The binder covers a patch of the target, an isochorismatase-like domain-containing protein from the Terrabacteria group, made up of its N-terminal loop, the end of a helix and several nearby loops. The binder is a 67-residue minibinder that lays its first helix across this surface. All structures and binding outcomes here are computed predictions, and none comes from an experiment.

Target sequence: MIDPSSTALIMIDMQNGFINEASPLCIAGAKKSIPACRRVLEYARENVVPVYHVVRRYAADGSDVEPCRYDIWKDERPLSDACPEEIGSLEPAELAPLADEVTVVKPRFSAFFQTDLHARLQKQGIDTLLLTGTTTPNCIRSTCYDALSYNYDVIVVEDATSSRNEDVQRANMEDMAFIGARIIRSVDL

Starting binder: KPWEKSGDDPRALARFARQLRDRFLARAEASSRGEIPLADPVRALEDYLELLPFAREQARERARRRR

Co-folded model of the target and the binder:
Amino acid sequence: MIDPSSTALIMIDMQNGFINEASPLCIAGAKKSIPACRRVLEYARENVVPVYHVVRRYAADGSDVEPCRYDIWKDERPLSDACPEEIGSLEPAELAPLADEVTVVKPRFSAFFQTDLHARLQKQGIDTLLLTGTTTPNCIRSTCYDALSYNYDVIVVEDATSSRNEDVQRANMEDMAFIGARIIRSVDL
Amino acid sequence: KPWEKSGDDPRALARFARQLRDRFLARAEASSRGEIPLADPVRALEDYLELLPFAREQARERARRRR
Repeated sequence: MIDPSSTALIMIDMQNGFINEASPLCIAGAKKSIPACRRVLEYARENVVPVYHVVRRYAADGSDVEPCRYDIWKDERPLSDACPEEIGSLEPAELAPLADEVTVVKPRFSAFFQTDLHARLQKQGIDTLLLTGTTTPNCIRSTCYDALSYNYDVIVVEDATSSRNEDVQRANMEDMAFIGARIIRSVDL
Repeated sequence: KPWEKSGDDPRALARFARQLRDRFLARAEASSRGEIPLADPVRALEDYLELLPFAREQARERARRRR
């Protein structure tokens, strides 16, 4: 069903600053998705599927934080070098990158916006993306639509994504399926 | 092994070879800096070498079909 030779795993924003409840940017469902994210990561490693860890890293002075996020960010400065690691930019140990896996730092929501992700994927002959990470309605959905616009086949691994609640998760998953993304669960790999 | 499911598609074999080569090189570099144990790049190299006999047989079969 999935061709590993032309597939890439895109793991988005599975970082302590989005997962840990101490963070003002915490996504309630993100922690629960870690076991599924780990399963997909293990699948990719076993099947020689290249892995891209797409992450946020904010400057300590907040100069690169989105205006729409700045007020919630400014006091605790999550996802930066100016905050404790528990709300910092690192991924949990279970999801930490291996030496051959690529880290792409994105300035905004889509993994494609002002990054070299598309060029990297084209150089590797990738035509299919496995999307995992958080948040389903935001970074996942915007990445999904950019990927579809570039004519990638998009597979969203439903249980390896997360939202602030189940209604948001369901509605956004249904809409991505409607527009042509394929929806699977991690156990279907 | 994932390349066994791709059959004799030379583009898929080339992509696997590239990914396995890149995996080995990246892990070998990290090991040389003391960041990971030597066993990691050795295992990656073993995976890469397992591809060779499979690719060789596919090339022979493709040549036989081109009469």

Each variant is built on, and compared with, the best design so far. Mutations are always in the binder.

Q: What happens to binding in the P2N/R15K/R27N variant?

A: It likely drops sharply. In the starting design, loop residue P2 rests against target P4 and N47. On the first helix, R15 hydrogen-bonds to target S5, and R27 forms a salt bridge with target D100. The variant has no reliable docked structure. Asparagine cannot replace R27's charge, but any of the mutations could contribute.

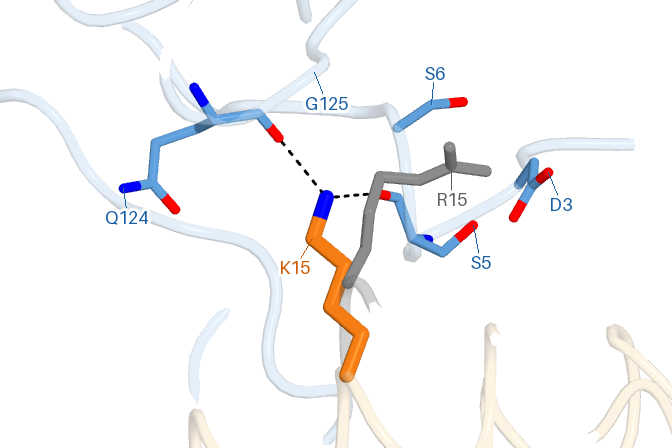
R15K near target S5 and G125, with the old side chain gray, the new one orange and target residues blue. Dashes in these pictures mark polar contacts in a single prediction; the discussion ignores those that don't recur across predictions.

Q: Is F16S/Q19Y/R23H a stronger or a weaker binder than the best design so far?

A: A much weaker one, by prediction. All three sit on the first helix: F16 covers target P4, S5 and V48, Q19 lies against V48 and P50, and R23 pairs with D100. No dependable complex emerges, plausibly because serine gives up hydrophobic cover and histidine lacks arginine's reach and steady charge.

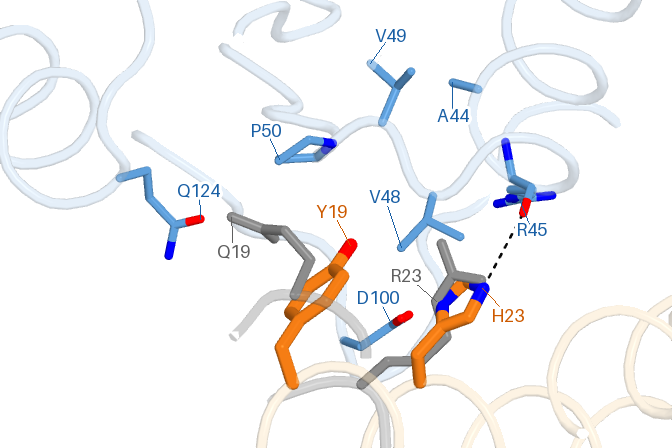
R23H and Q19Y beside target R45, V48, P50, D100 and Q124.

Q: Gain, loss or no change from A12L/R15K/R23L?

A: A large predicted loss. A12 only grazes target S5, whereas R23 both pairs with target D100 and hydrogen-bonds to the R45 backbone. Leucine can do neither, which may matter, though the variant's placement is too uncertain to tell.

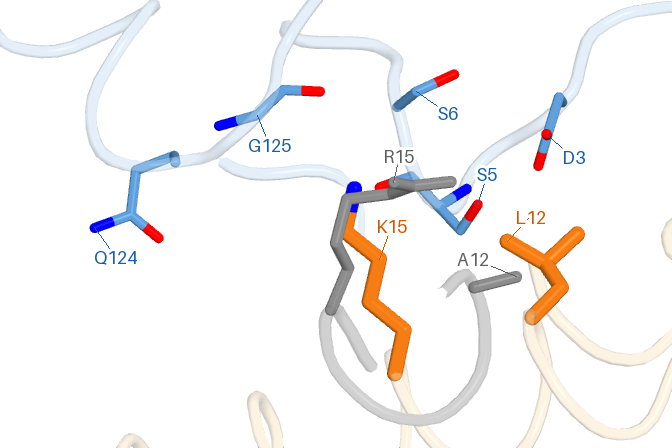
R15K and A12L near target D3 and S5, overlaid on the earlier design's pose.

Q: Is P2A/W3V/F16Q something I'd regret ordering, binding-wise?

A: Probably; modelled binding gets far worse. Loop residues P2 and W3 both shrink, though W3 only brushes target V48. With no trustworthy pose, one guess is that polar glutamine poorly replaces F16's ring over target P4 and V48.

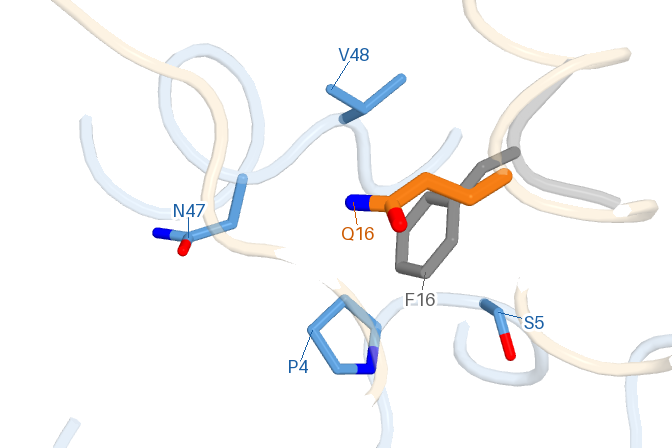
F16Q beside target P4, S5, N47 and V48.

Q: Does S6A/A12T disrupt the binder's association with the target?

A: Yes, predicted association weakens. Loop residue S6 loses its faint touch on target D3, while T12 skims target S5 as alanine did. Binder Q19 also switches its hydrogen bond from target Q124 to the S5 backbone. These small shifts do not clearly explain the decline.

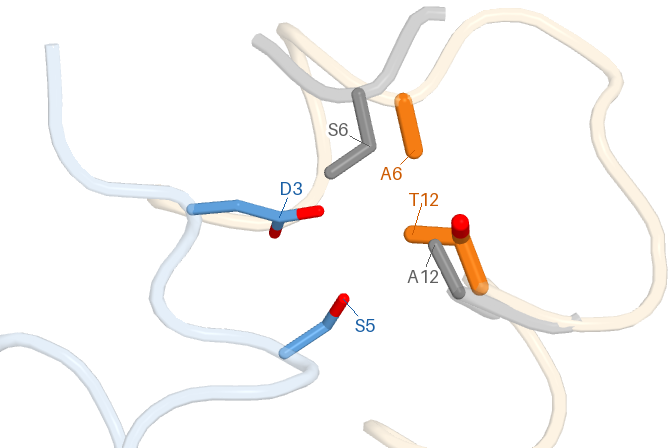
A12T and S6A near target D3 and S5.

Q: Would F16T/Q19W/R23V bind any differently from the best design so far?

A: Yes, far more weakly in the prediction, with no credible docking. Q19's hydrogen bond to target Q124 and R23's salt bridge are at stake, along with F16's packing. Threonine and valine are short and favor helices less, so both fit and fold could suffer.

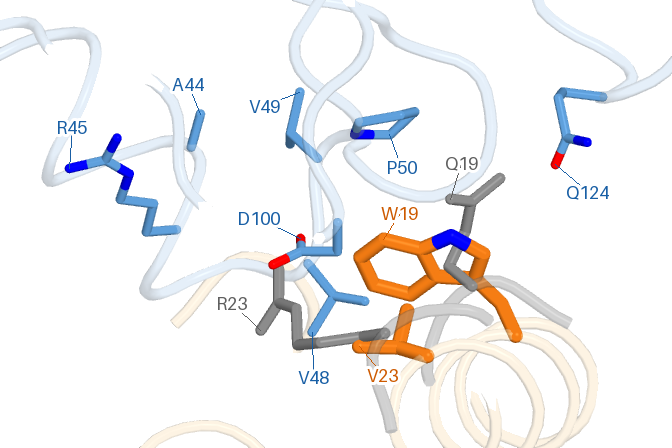
Q19W and R23V near target V48, P50 and D100, overlaid on the earlier design's pose.

Q: What happens to binding with F16N/A30K?

A: It likely falls steeply, and the binder finds no convincing position. A30, farther along the first helix, hardly reaches target A99. Losing F16's nonpolar contact with target P4 and V48 seems the likelier cause.

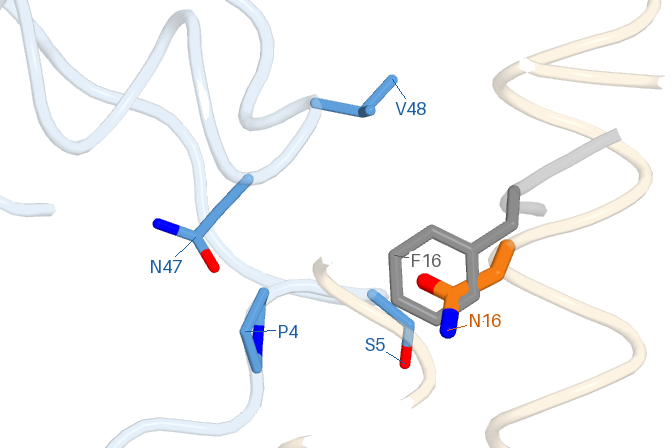
F16N beside target P4, S5, N47 and V48.

Q: Which better describes D22H: stronger or weaker than the best design so far?

A: Stronger, as modelled. On the first helix, D22 made only glancing contact with target Q124. Histidine instead lies against target D100 and hydrogen-bonds to its backbone, although binder P2 slips off target P4. Removing a negative charge near D100 may also help. D22H is carried forward.

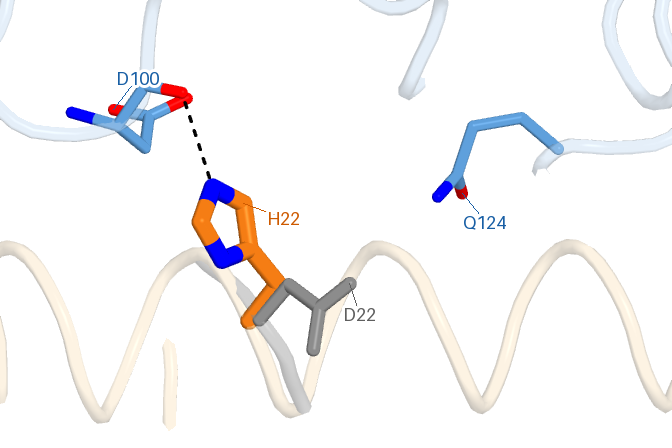
D22H with target D100 and Q124.

Q: Gain, loss or no change from F16S/A30I?

A: A large computed loss, without a well-defined complex. Isoleucine adds hydrophobic bulk at the margin near target A99, but apparently cannot offset removing the ring that covers target P4, S5 and V48.

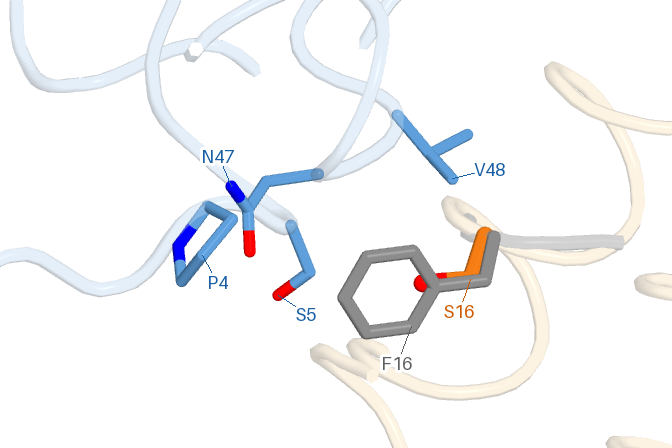
F16S beside target P4, S5, N47 and V48.

Q: Would I regret ordering P2H/R15Q/Q19M?

A: Probably; binding is expected to get much worse. H2 still meets target N47. Q15 trades arginine's hydrogen bonds to target S5 for one to the Q124 backbone. M19 stays against target V48 and P50 but loses the hydrogen bond to Q124. Fewer polar links may contribute, though the contacts hardly explain so large a drop.

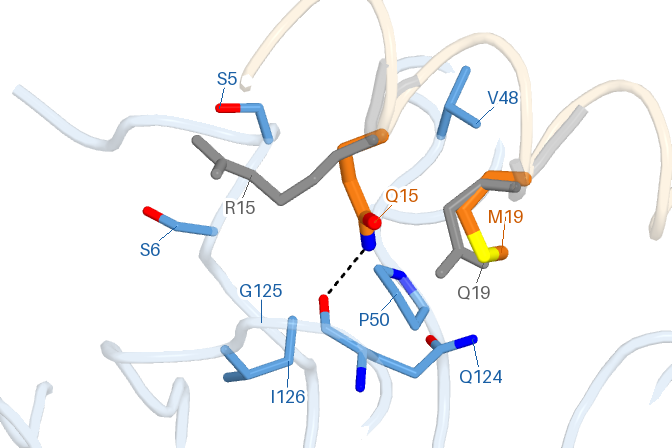
R15Q and Q19M among target S5, V48, P50 and Q124.

Q: Does F16V/R23Y/A26Q disrupt association with the target?

A: Yes, severely, according to the prediction, and no reliable pose remains. Valine is nonpolar but much smaller than F16. Tyrosine cannot keep R23's salt bridge to target D100, and glutamine may crowd the spot where A26 sits against that same residue.

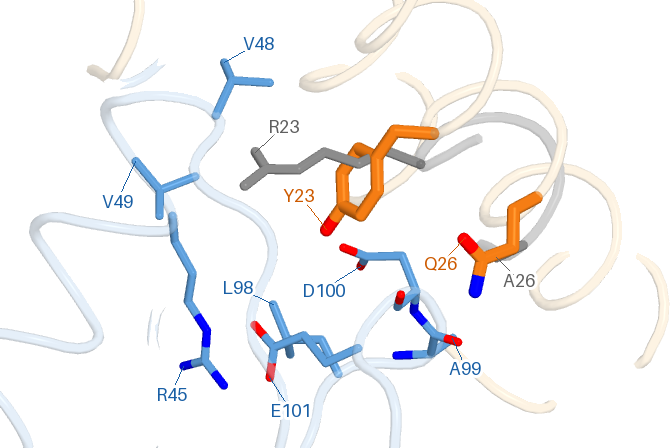
R23Y and A26Q near target R45, A99 and D100, overlaid on the earlier design's pose.

Q: Would R15M bind any differently from the best design so far?

A: No, predicted binding is essentially the same. Methionine gives up the hydrogen bonds to target S5 but nestles against S5, S6 and G125. Those bonds therefore seem dispensable when a long side chain preserves the packing. R15 stays.

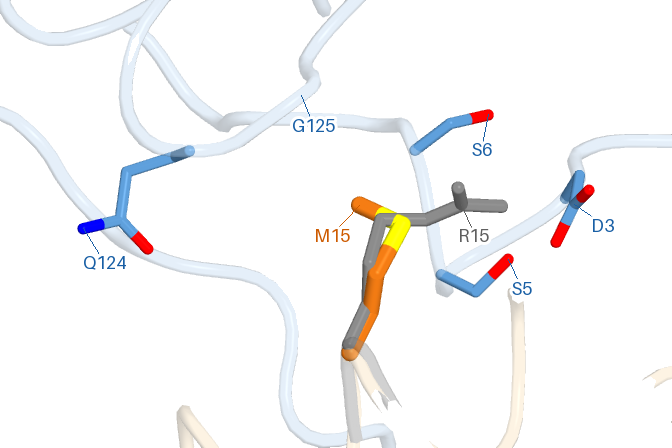
R15M beside target S5, S6 and G125.

Q: What happens to binding in the R27A variant?

A: It likely goes down. The salt bridge to target D100 disappears, and alanine just brushes target A99. Binder A26 gains contact with A99, while Q19 loses its hydrogen bond to target Q124. This single mutation suggests the charge pair is useful.

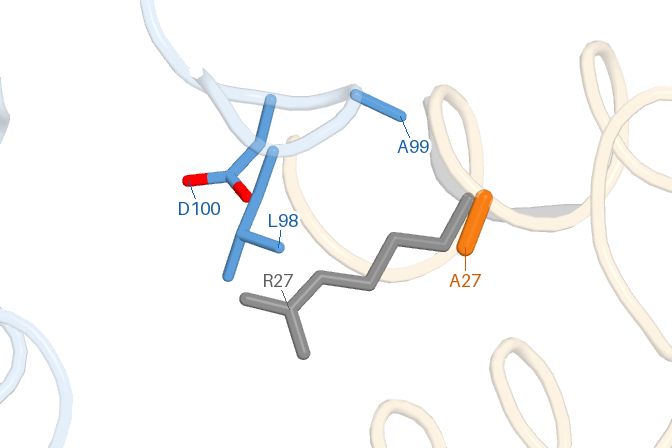
R27A near target L98, A99 and D100.

Q: Is Q19R/R21K/A63R stronger or weaker than the best design so far?

A: Stronger, by prediction. R19 still lies on target V48 and P50, but exchanges the Q124 hydrogen bond for bonds to the backbones of P4, S5 and V48. Arginine's long, donor-rich side chain suits backbone carbonyls. Binder P2 regains target P4 and A26 meets A99, while R15 loses a hydrogen bond to S5.

Positions 21 and 63, on the first and second helices, make no steady target contact before or after. Q19R is thus the likely driver, though it is not tested alone. All three mutations are kept.

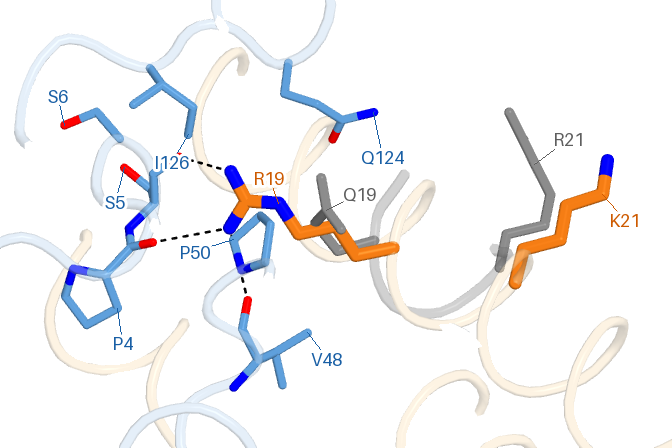
Q19R and R21K, with target P4, S5, V48 and P50.

Q: Gain, loss or no change from L20A?

A: A predicted loss. L20, on the first helix, presses against target V48, which alanine scarcely reaches. Binder R23 picks up contact with V48, but apparently cannot replace leucine's hydrophobic cover.

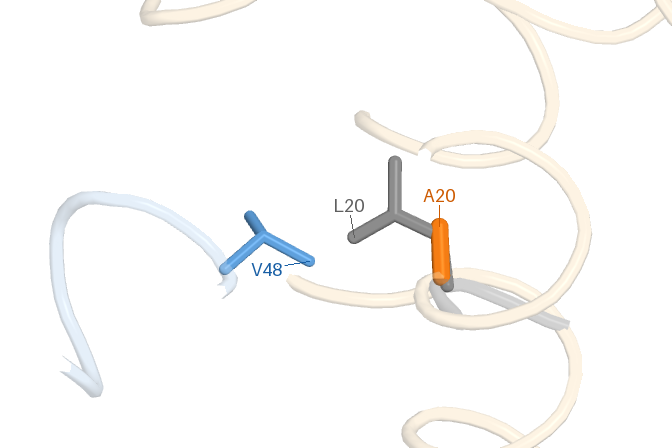
L20A beside target V48.

Q: Is H22L/A26V/R27K an order I'd regret?

A: Probably; computed binding gets worse. L22 still touches target D100 but cannot hydrogen-bond to its backbone, and V26 keeps alanine's contacts with A99 and D100. K27, though positive, holds no steady contact, and binder R23 loses its packing against D100. A looser hold on this aspartate is a plausible cause.

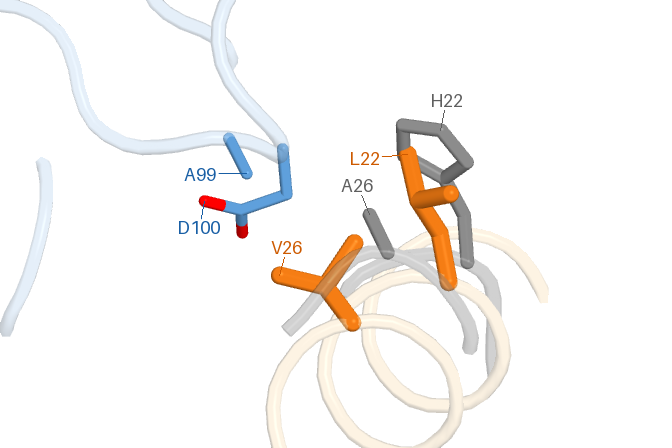
A26V and H22L beside target A99 and D100.

Q: Does S6Y/R11E disrupt association with the target?

A: No, it is predicted to promote association. Where serine only skimmed target D3 and S5, tyrosine reaches from the binder's loop to lie against both and hydrogen-bond to D3. Binder R15 recovers its hydrogen bond to S5, while P2 leaves target P4. Position 11, on the first helix, has no steady target contact either way, so S6Y probably contributes more, though it is not isolated. Both mutations are kept.

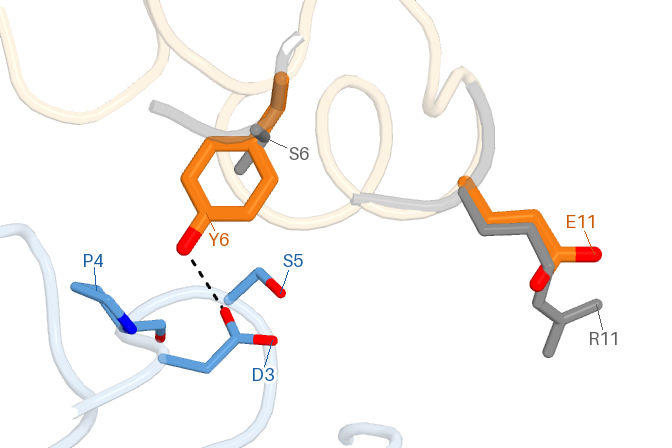
S6Y and R11E, with target D3, P4 and S5.

The best design overall combines S6Y/R11E/Q19R/R21K/D22H/A63R. It has a confidently modelled interface and is predicted to bind far better than the start.

Final binder: KPWEKYGDDPEALARFARRLKHRFLARAEASSRGEIPLADPVRALEDYLELLPFAREQARERRRRRR

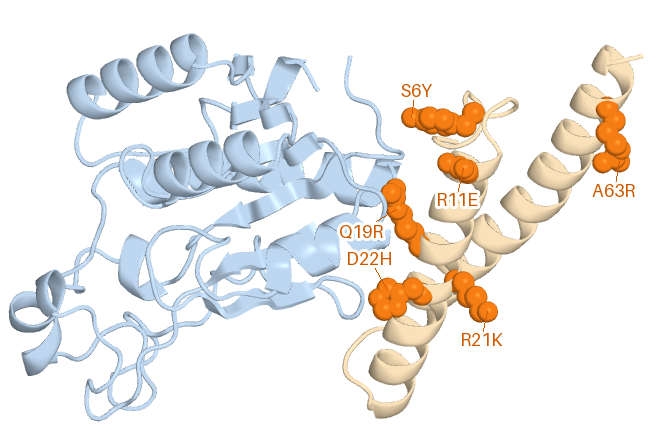
The final complex, with the target pale blue, the binder pale orange and side chains that differ from the start as orange spheres.

The predictions favor a binder that holds the target's N-terminal loop, V48 and D100 together. Around target P4 and V48, they favor large nonpolar side chains, binder F16 and L20, with R19 bonding to the nearby backbone. At target D3 and S5, they favor Y6, which offers both a ring and a hydroxyl, while binder position 15 accepts arginine or methionine. Around target D100, they favor H22 for the backbone hydrogen bond, R23 and R27 for salt bridges, and alanine at 26.

They argue against trimming L20 or R27 to alanine, or returning to aspartate at 22. Replacing F16 or R23 also looks risky: every such variant is predicted to bind far worse, though each carries other mutations too.